User: The target is a MaoC-like dehydratase from Pseudomonadota.

Target sequence: MIFYEDLEIGMTRSFGGYEVTREEVIEFASKYDPQPFHLSDEAAAQTHFGKVSASGWHTCSMTMRMMVENMMNEKSAGLGSPGVDQLRWKKPVYPGDTLRCETKIIEKRRSASRPEMGIFKSRIRTFNQNDEIVLEMVSNALIRTREPGGTD

Starting nanobody, numbered sequentially: QVQLVESGGGLVQAGDSLRLSCAASGRTFSSNAMGWFRQALGKEREFVAVIKFFDDKTYYTDSVKGRFTISRDNAKNTVYLQMNSLKPEDTAVYYCAREVWMIRKGGEWRVKGAYWGQGTQVTVSS

Predicted structure:
Amino acid sequence: MIFYEDLEIGMTRSFGGYEVTREEVIEFASKYDPQPFHLSDEAAAQTHFGKVSASGWHTCSMTMRMMVENMMNEKSAGLGSPGVDQLRWKKPVYPGDTLRCETKIIEKRRSASRPEMGIFKSRIRTFNQNDEIVLEMVSNALIRTREPGGTD
Amino acid sequence: QVQLVESGGGLVQAGDSLRLSCAASGRTFSSNAMGWFRQALGKEREFVAVIKFFDDKTYYTDSVKGRFTISRDNAKNTVYLQMNSLKPEDTAVYYCAREVWMIRKGGEWRVKGAYWGQGTQVTVSS
């Protein structure tokens, strides 16, 4: 089981191979983000996108899918996430793209008020097949300590 | 630090079978995919097979499809490559890798790995 003490600042992970399909782009957008340039090439041709593009929220969901697949092979003392910071959609995502994800632990600290808990931040970057960043954010996560009240 | 140890290589004749094993140890954070790569003398390292641990989905380079099978043992943290109907063209050093990721570009899978074993020699004589 992975606890707070097992985390190291600077530790990186790389994973993925998520194929973006036209069908899923349109399906997601039809339900959650039905702006015309996410639904048809004709509408998108009138924009700087040029052709149908995935919703930014869909890119977040695809990133989360890759992260979940990466986490499911490890036991973790994780306690959930209070949210994300500094979410940026850096480049459009199109049908036919393949996405990969890179995570880096950038901060960890023990909770002063809850000695059984630690907090860590990860920089999350999602890349397309040309190694261009399409999404960047900072996730915040809670994790149990192995030794409550210990020092870093 | 993760250590990868390959085993099962050797000298065999065309048509024979071999089974390679890769044991992984010392991991705190692991990739959800592992794979096999090979490097023949004078050539670049090429992807052979990948297995994703989430759903056991497998991927193969075209030249080994139908002859090679990648599998894993969840209890032993071990990945295998069963190589049947071996050909002299399969002669190479075979490497196990972890933190494998895949992208598709130009209709082809391009496969990368972050950490590698020392390799095991497979030699197939005609």
């Amino acid at each position: 089981m992975i606890f707070y003490e097992d985390l190291e600042i600077g530790m990186t992970r790389s994973f993925g191979g998520y194929e973006v399909t036209r069908e899923e782009v349109i399906e997601f957008a039809s339900k959650y983000d039905p702006q015309p340039f996410h639904l048809s090439d004709e509408a998108a041709a009138q924009t700087h996108f040029g052709k149908v593009s995935a919703s930014g929220w869909h890119t977040c969901s695809m990133t989360m899918r890759m992260m979940v697949e990466n986490m499911m092979n490890e036991k973790s003392a994780g306690l959930g996430s209070p949210g994300v910071d500094q979410l940026r959609w850096k480049k459009p995502v199109y049908p036919g793209d393949t996405l990969r994800c890179e995570t880096k632990i950038i901060e960890k600290r023990r909770s002063a008020s809850r000695p059984e808990m630690g907090i860590f931040k990860s920089r999350i970057r999602t890349f397309n097949q040309n190694d261009e960043i399409v999404l960047e954010m900072v996730s915040n996560a809670l994790i149990r300590t192995r030794e409550p009240g210990g020092t870093d | 630090q993760v250590q990868l140890v390959e085993s099962g290589g050797g000298l065999v004749q065309a048509g024979d079978s071999l089974r390679l094993s890769c044991a992984a140890s010392g991991r705190t954070f692991s990739s959800n995919a592992m794979g096999w790569f090979r490097q023949a003398l004078g050539k670049e390292r090429e992807f052979v097979a990948v297995i994703k641990f989430f759903d056991d989905k497998t991927y193969y380079t075209d030249s080994v499809k139908g002859r090679f099978t990648i599998s894993r043992d969840n209890a032993k943290n071990t990945v295998y490559l069963q190589m049947n109907s071996l050909k002299p063209e399969d002669t190479a050093v075979y490497y196990c890798a972890r933190e494998v990721w895949m992208i598709r570009k130009g209709g082809e899978w391009r496969v990368k790995g972050a950490y590698w074993g020392q390799g095991t020699q497979v030699t197939v004589s005609s």

The structures and effects discussed here are predictions from a structural model, and none has been verified by measurement.

Is R104Q expected to increase the affinity of the binder for the target?

Reply: No; a large decrease is expected. In the parent, R104 of CDR3 forms a salt bridge with the target's E19, and its backbone hydrogen-bonds to the target's T98. With glutamine, the model cannot place the binder with confidence. Glutamine is shorter and uncharged, so losing the positive partner for E19 is a likely cause.

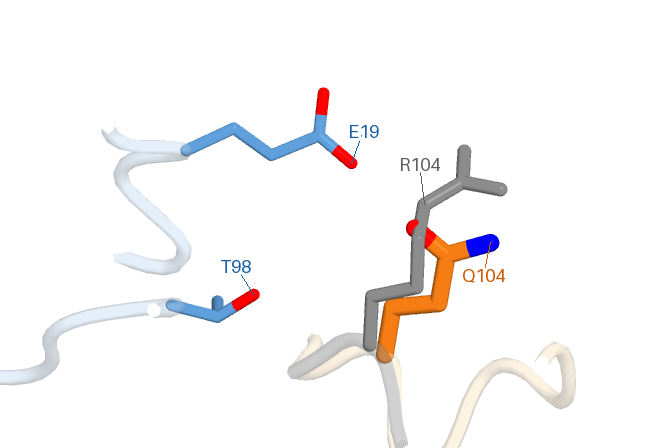
R104Q beside target E19 and T98, with the old side chain in gray, the new one in orange and target residues in blue. Here and below, any dashes link polar atoms that lie close in one sampled model; the discussion ignores those that don't recur across predictions.

User: Does F54Y leave binding intact?

Reply: Yes, predicted binding is essentially untouched. F54 in CDR2 rests against the target's helical residues E69 and M72, and tyrosine does the same. The ring is preserved, and the added hydroxyl seems to be tolerated without contributing. The parent stays as it is.

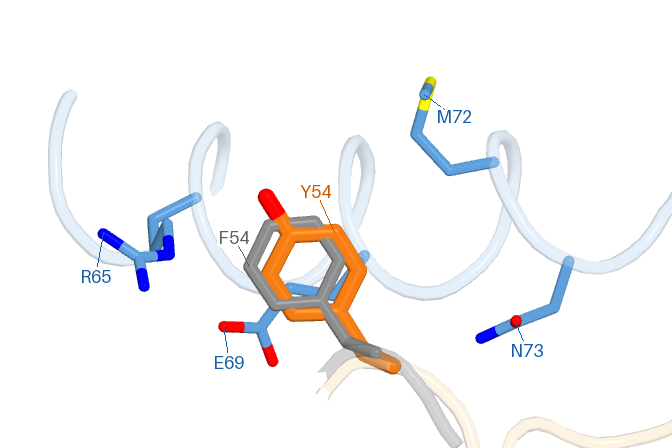
F54Y with target R65, E69, M72 and N73.

User: Does R110I leave the binding affinity of the binder intact?

Reply: No, predicted affinity actually increases. Neither arginine nor isoleucine at this CDR3 position makes a lasting contact with the target. Over in CDR1, S30 gains a hydrogen bond to the backbone of target N73 and packs against target E74, while F29 loses touch with target R13. The effect may be indirect, through how the loops settle. This variant becomes the parent.

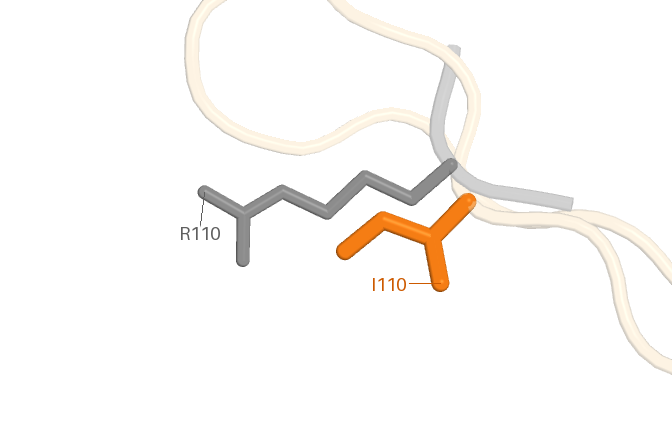
R110I, with no target residue near enough to draw.

User: Does F53M improve binding to the target?

Reply: No, it's predicted to be roughly neutral. Methionine takes over this CDR2 phenylalanine's contact with target N73, which suggests that a sizeable nonpolar side chain can serve without a ring. The binder's N32 picks up target F15, and its K52 trades a hydrogen bond to the backbone of target G17 for a salt bridge with target E69. The edit is not kept.

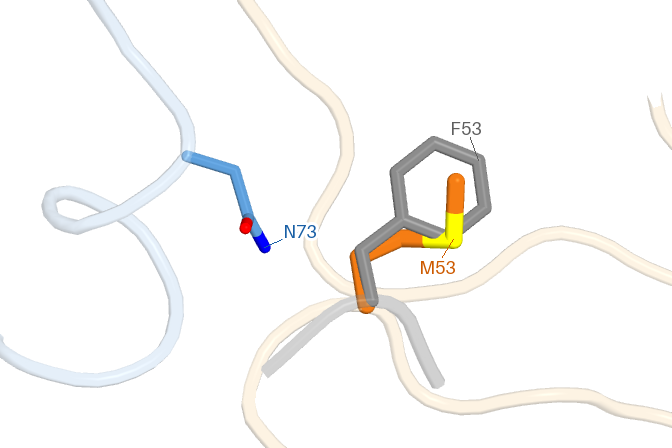
F53M next to target N73.

User: Say we engineered I103V into the binder. Gain, loss, or no real change in binding?

Reply: A predicted gain. I103 in CDR3 lies against the target's T98, R100 and Q129, and valine reaches all of them too, although the binder's S30 loses its newly acquired contacts. Valine is also branched and hydrophobic but one carbon smaller, so it may fit more comfortably; the contacts alone don't explain the gain. The parent now carries R110I + I103V.

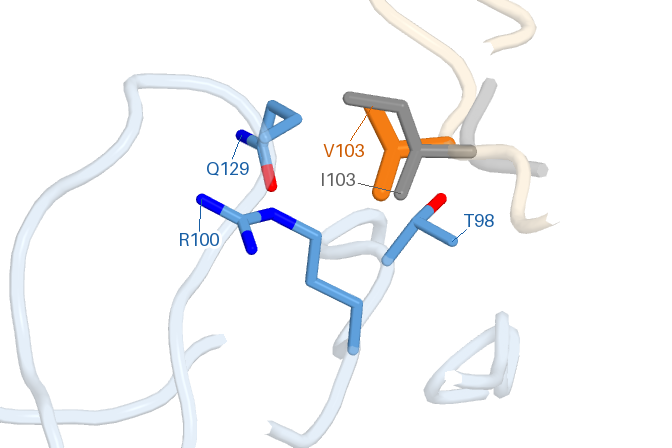
I103V among target T98, R100 and Q129.

User: Is N32Y expected to increase the affinity of the binder for the target?

Reply: No; no real change is expected. N32 in CDR1 touches target N70, and the larger tyrosine extends that contact to target F15, G16 and E69. Meanwhile, the binder's K52 switches from the target's G17 backbone to a salt bridge with E69. Covering more surface brings no net benefit here, and asparagine stays.

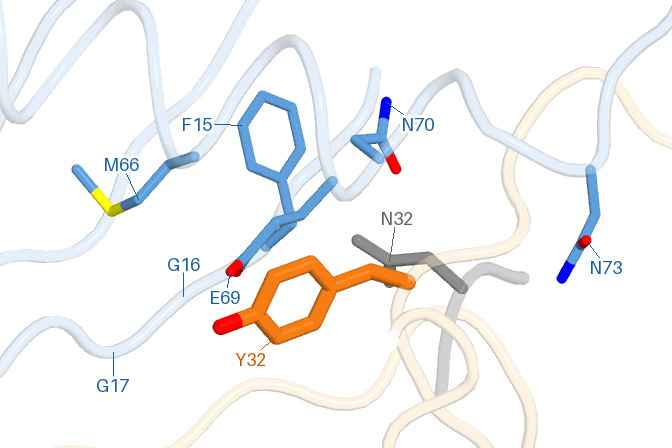
N32Y with target F15, G16, G17, M66, E69, N70 and N73.

User: Does E99Y leave binding intact?

Reply: No, it severely impairs predicted binding. In the parent, E99 of CDR3 only grazes the target strand at T12, R13 and S14, though in the starting design it forms a salt bridge with R13. With tyrosine the binder shifts, and the ring brushes target F15, G16, E69, N70 and N73 instead. The binder's F29 loses target I2 and D6, and its N32 loses target N70. Both the extra bulk and the missing negative charge near R13 could be responsible.

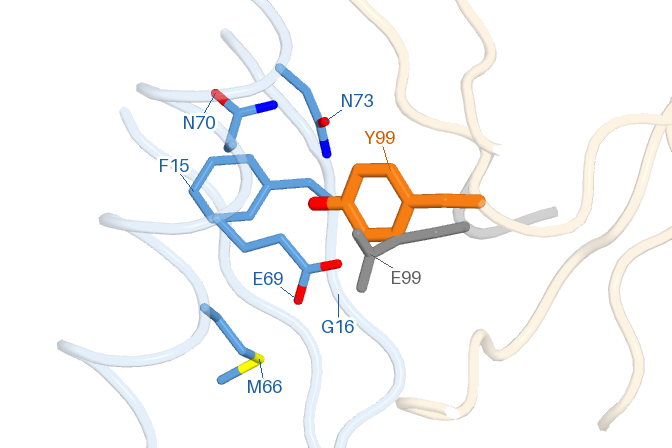
E99Y with target F15, G16, M66, E69, N70 and N73, the old binder overlaid on the new pose.

User: Does K52S leave the binding affinity of the binder intact?

Reply: No, predicted affinity drops steeply. K52 reaches from CDR2 to hydrogen-bond with the backbone of target G17, and with serine no reliable binding arrangement emerges. Earlier variants tolerate lysine switching to target E69, so what probably matters is a long, positive side chain that can reach either partner. Serine has neither the length nor the charge.

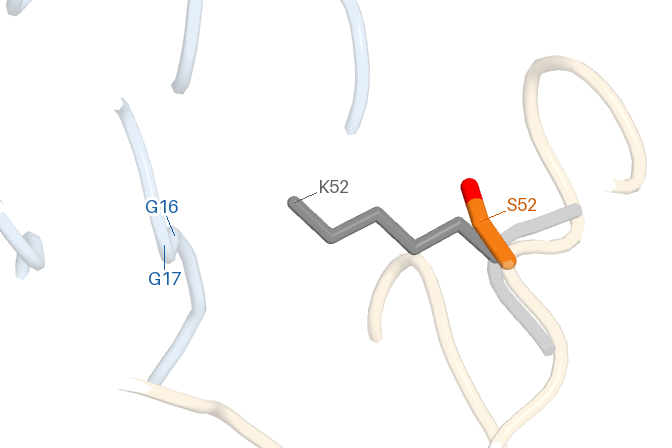
K52S near target G16 and G17.

User: Does V103E improve binding to the target?

Reply: No, it's predicted to make binding much worse. The valine nestles against target T98, R100 and Q129, whereas the glutamate variant has no dependable placement on the target. R100 might look like a salt-bridge partner, but this spot seems to call for nonpolar packing, and partly burying a charge is costly.

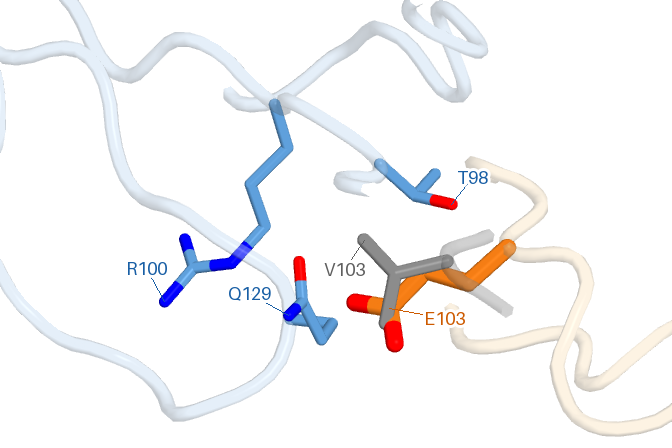
V103E with target T98, R100 and Q129.

User: Say we engineered F53N into the binder. Gain, loss, or no real change in binding?

Reply: A predicted loss. Asparagine still touches target N73, but the binder's N32 loses target N70, while its F29 gains target R13. K52 again moves from target G17 to E69, as it does in the neutral F53M variant, so that switch is unlikely to be the cause. Since methionine is tolerated, position 53 appears to prefer a larger, nonpolar side chain.

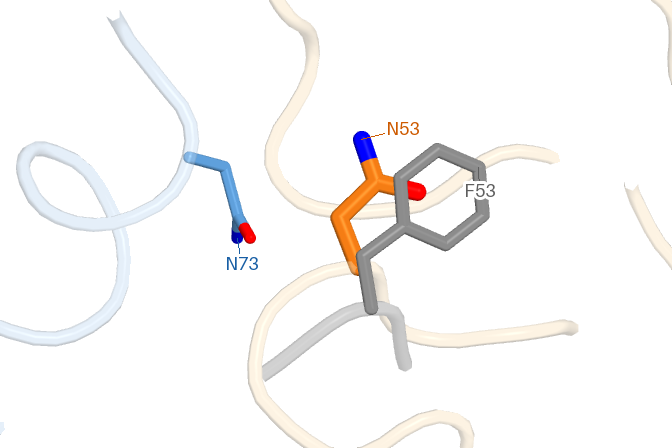
F53N next to target N73.

User: Is W109H expected to increase the affinity of the binder for the target?

Reply: No; a large decrease is expected. W109 in CDR3 lies against target E19, and histidine keeps no persistent contact with the target. The hydrogen bond from the binder's K52 to target G17 also disappears. The smaller, more polar ring probably cannot replace tryptophan's broad packing surface.

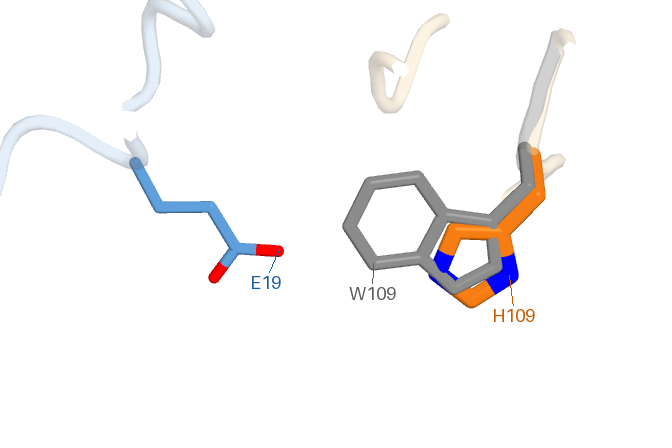
W109H near target E19.

User: Does F29Q leave binding intact?

Reply: Yes, it's predicted to be essentially untouched. F29 in CDR1 sits against the target's I2, D6 and M11, and glutamine gives up those contacts. A ring on a partly hydrophobic patch looks valuable, yet it seems to contribute little in this parent. With nothing gained, phenylalanine stays.

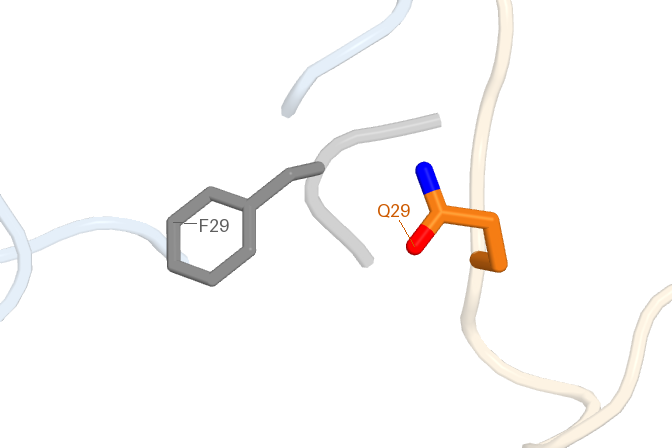
F29Q, with the old binder overlaid on the new pose and no target residue close enough to show.

User: Does R27G leave the binding affinity of the binder intact?

Reply: No, affinity is actually predicted to rise. R27 in CDR1 only skims target D6, and glycine makes no stable contact of its own. Its neighbors rearrange: T28 now meets target M11, while F29 leaves target D6 and gains L7 and R13. Removing the long side chain and loosening the backbone may let the loop settle better. R27G joins R110I + I103V in the parent.

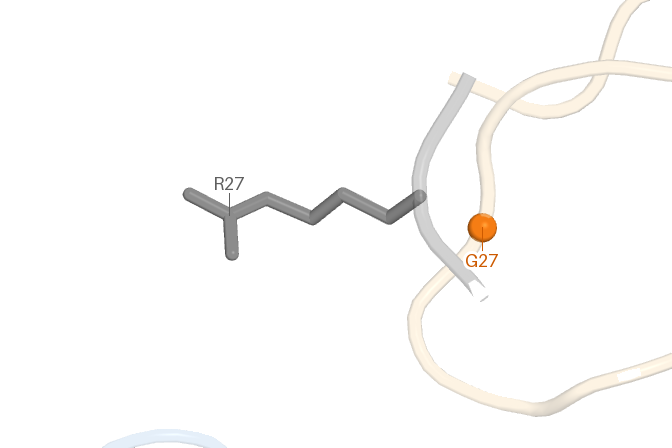
R27G, with the old binder overlaid on the new pose and no target residue within drawing range.

User: Does G113A improve binding to the target?

Reply: No, it's roughly neutral in the predictions. This CDR3 position makes no sustained target contact as either glycine or alanine. The binder's S30 gains a hydrogen bond to the backbone of target N73, while its E99 stops packing against target R13. The added methyl group seems tolerable, but it is not carried forward.

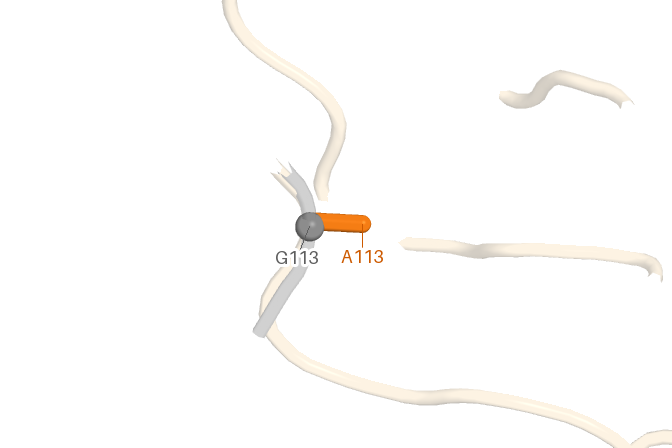
G113A, with no target residue near enough to draw.

User: Say we engineered W109R into the binder. Gain, loss, or no real change in binding?

Reply: A loss is predicted. Arginine could in principle pair with target E19, but it forms no lasting contact, and tryptophan's packing there is gone. The binder's K52 also swaps target G17 for E69. Together with W109H, this suggests that the position depends on a large aromatic surface, which a complementary charge does not replace.

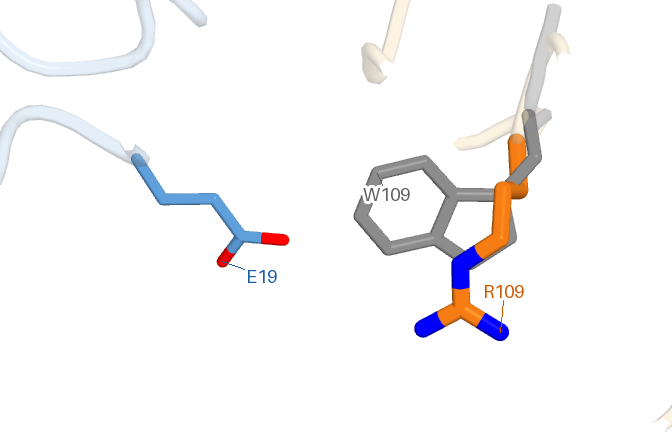
W109R near target E19.

User: Is V103G expected to increase the affinity of the binder for the target?

Reply: No; a sharp decrease is expected. Glycine removes the side chain that fits against target T98, R100 and Q129, and the model finds no convincing docked position. It probably leaves a gap and makes CDR3 floppier. So although valine is favored over isoleucine, smaller is better only up to a point.

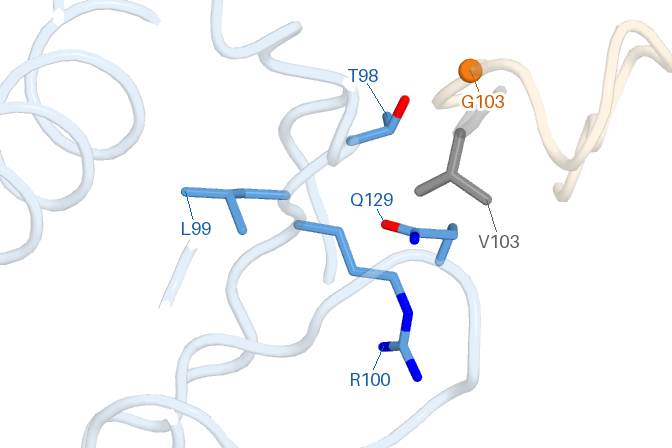
V103G with target T98, L99, R100 and Q129.

User: Does F54Q leave binding intact?

Reply: No, it impairs predicted binding. Glutamine touches target E69 and M72 just as phenylalanine does, so the contacts don't reveal the difference. Because tyrosine is tolerated, a flat ring probably covers that stretch of helix better than a flexible, polar side chain. The parent is unchanged.

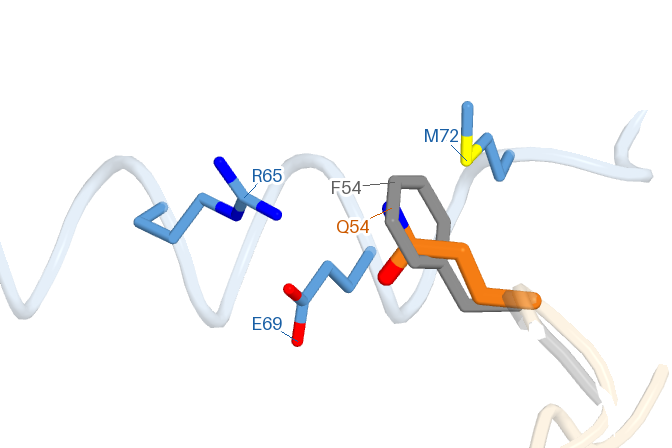
F54Q with target R65, E69 and M72.

User: Which design comes out best overall?

Reply: The one carrying R27G + I103V + R110I. It is predicted to bind far better than the starting nanobody, though confidence in its modelled interface is only moderate.

Final sequence: QVQLVESGGGLVQAGDSLRLSCAASGGTFSSNAMGWFRQALGKEREFVAVIKFFDDKTYYTDSVKGRFTISRDNAKNTVYLQMNSLKPEDTAVYYCAREVWMVRKGGEWIVKGAYWGQGTQVTVSS

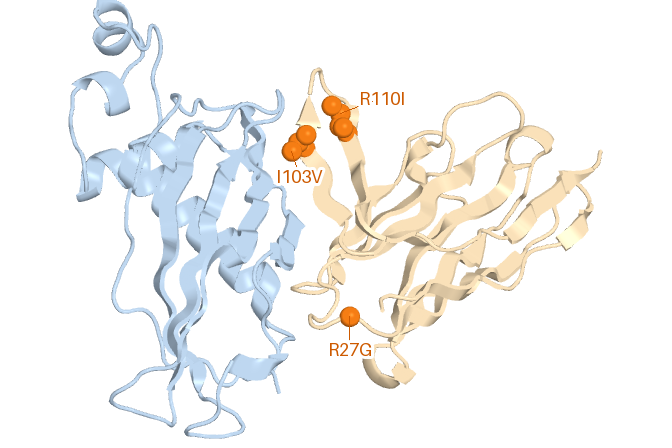
The whole final complex, with the target in pale blue, the binder in pale orange and the side chains that differ from the start as orange spheres.

User: What does this target want from a binder?

Reply: The predictions favor an interface carried mainly by CDR3, with support from CDR2. Binder position 103 wants a compact, branched hydrophobic side chain against target T98, R100 and Q129, with valine the best of those tried. Tryptophan at 109 covers target E19. Arginine is favored over glutamine at 104, although its salt bridge to E19 is not evident in the final model. Glutamate at 99 pairs with target R13. The binder's W101 packs along target S14 to G16 and R100, and its M102 makes backbone hydrogen bonds with target G16 and G17, but neither is tested by an edit.

In CDR2, the predictions favor lysine at 52 to reach target G17 or E69, phenylalanine or methionine at 53, and an aromatic ring at 54 against target E69 and M72. CDR1 is more forgiving at 29 and 32. Glycine at 27 and isoleucine at 110 seem to help indirectly, without steady contacts of their own.

The changes predicted to weaken binding, and so to avoid, are removing the charges at 52, 99 or 104, placing glutamate or glycine at 103, replacing the tryptophan at 109, and putting polar amides at 53 or 54.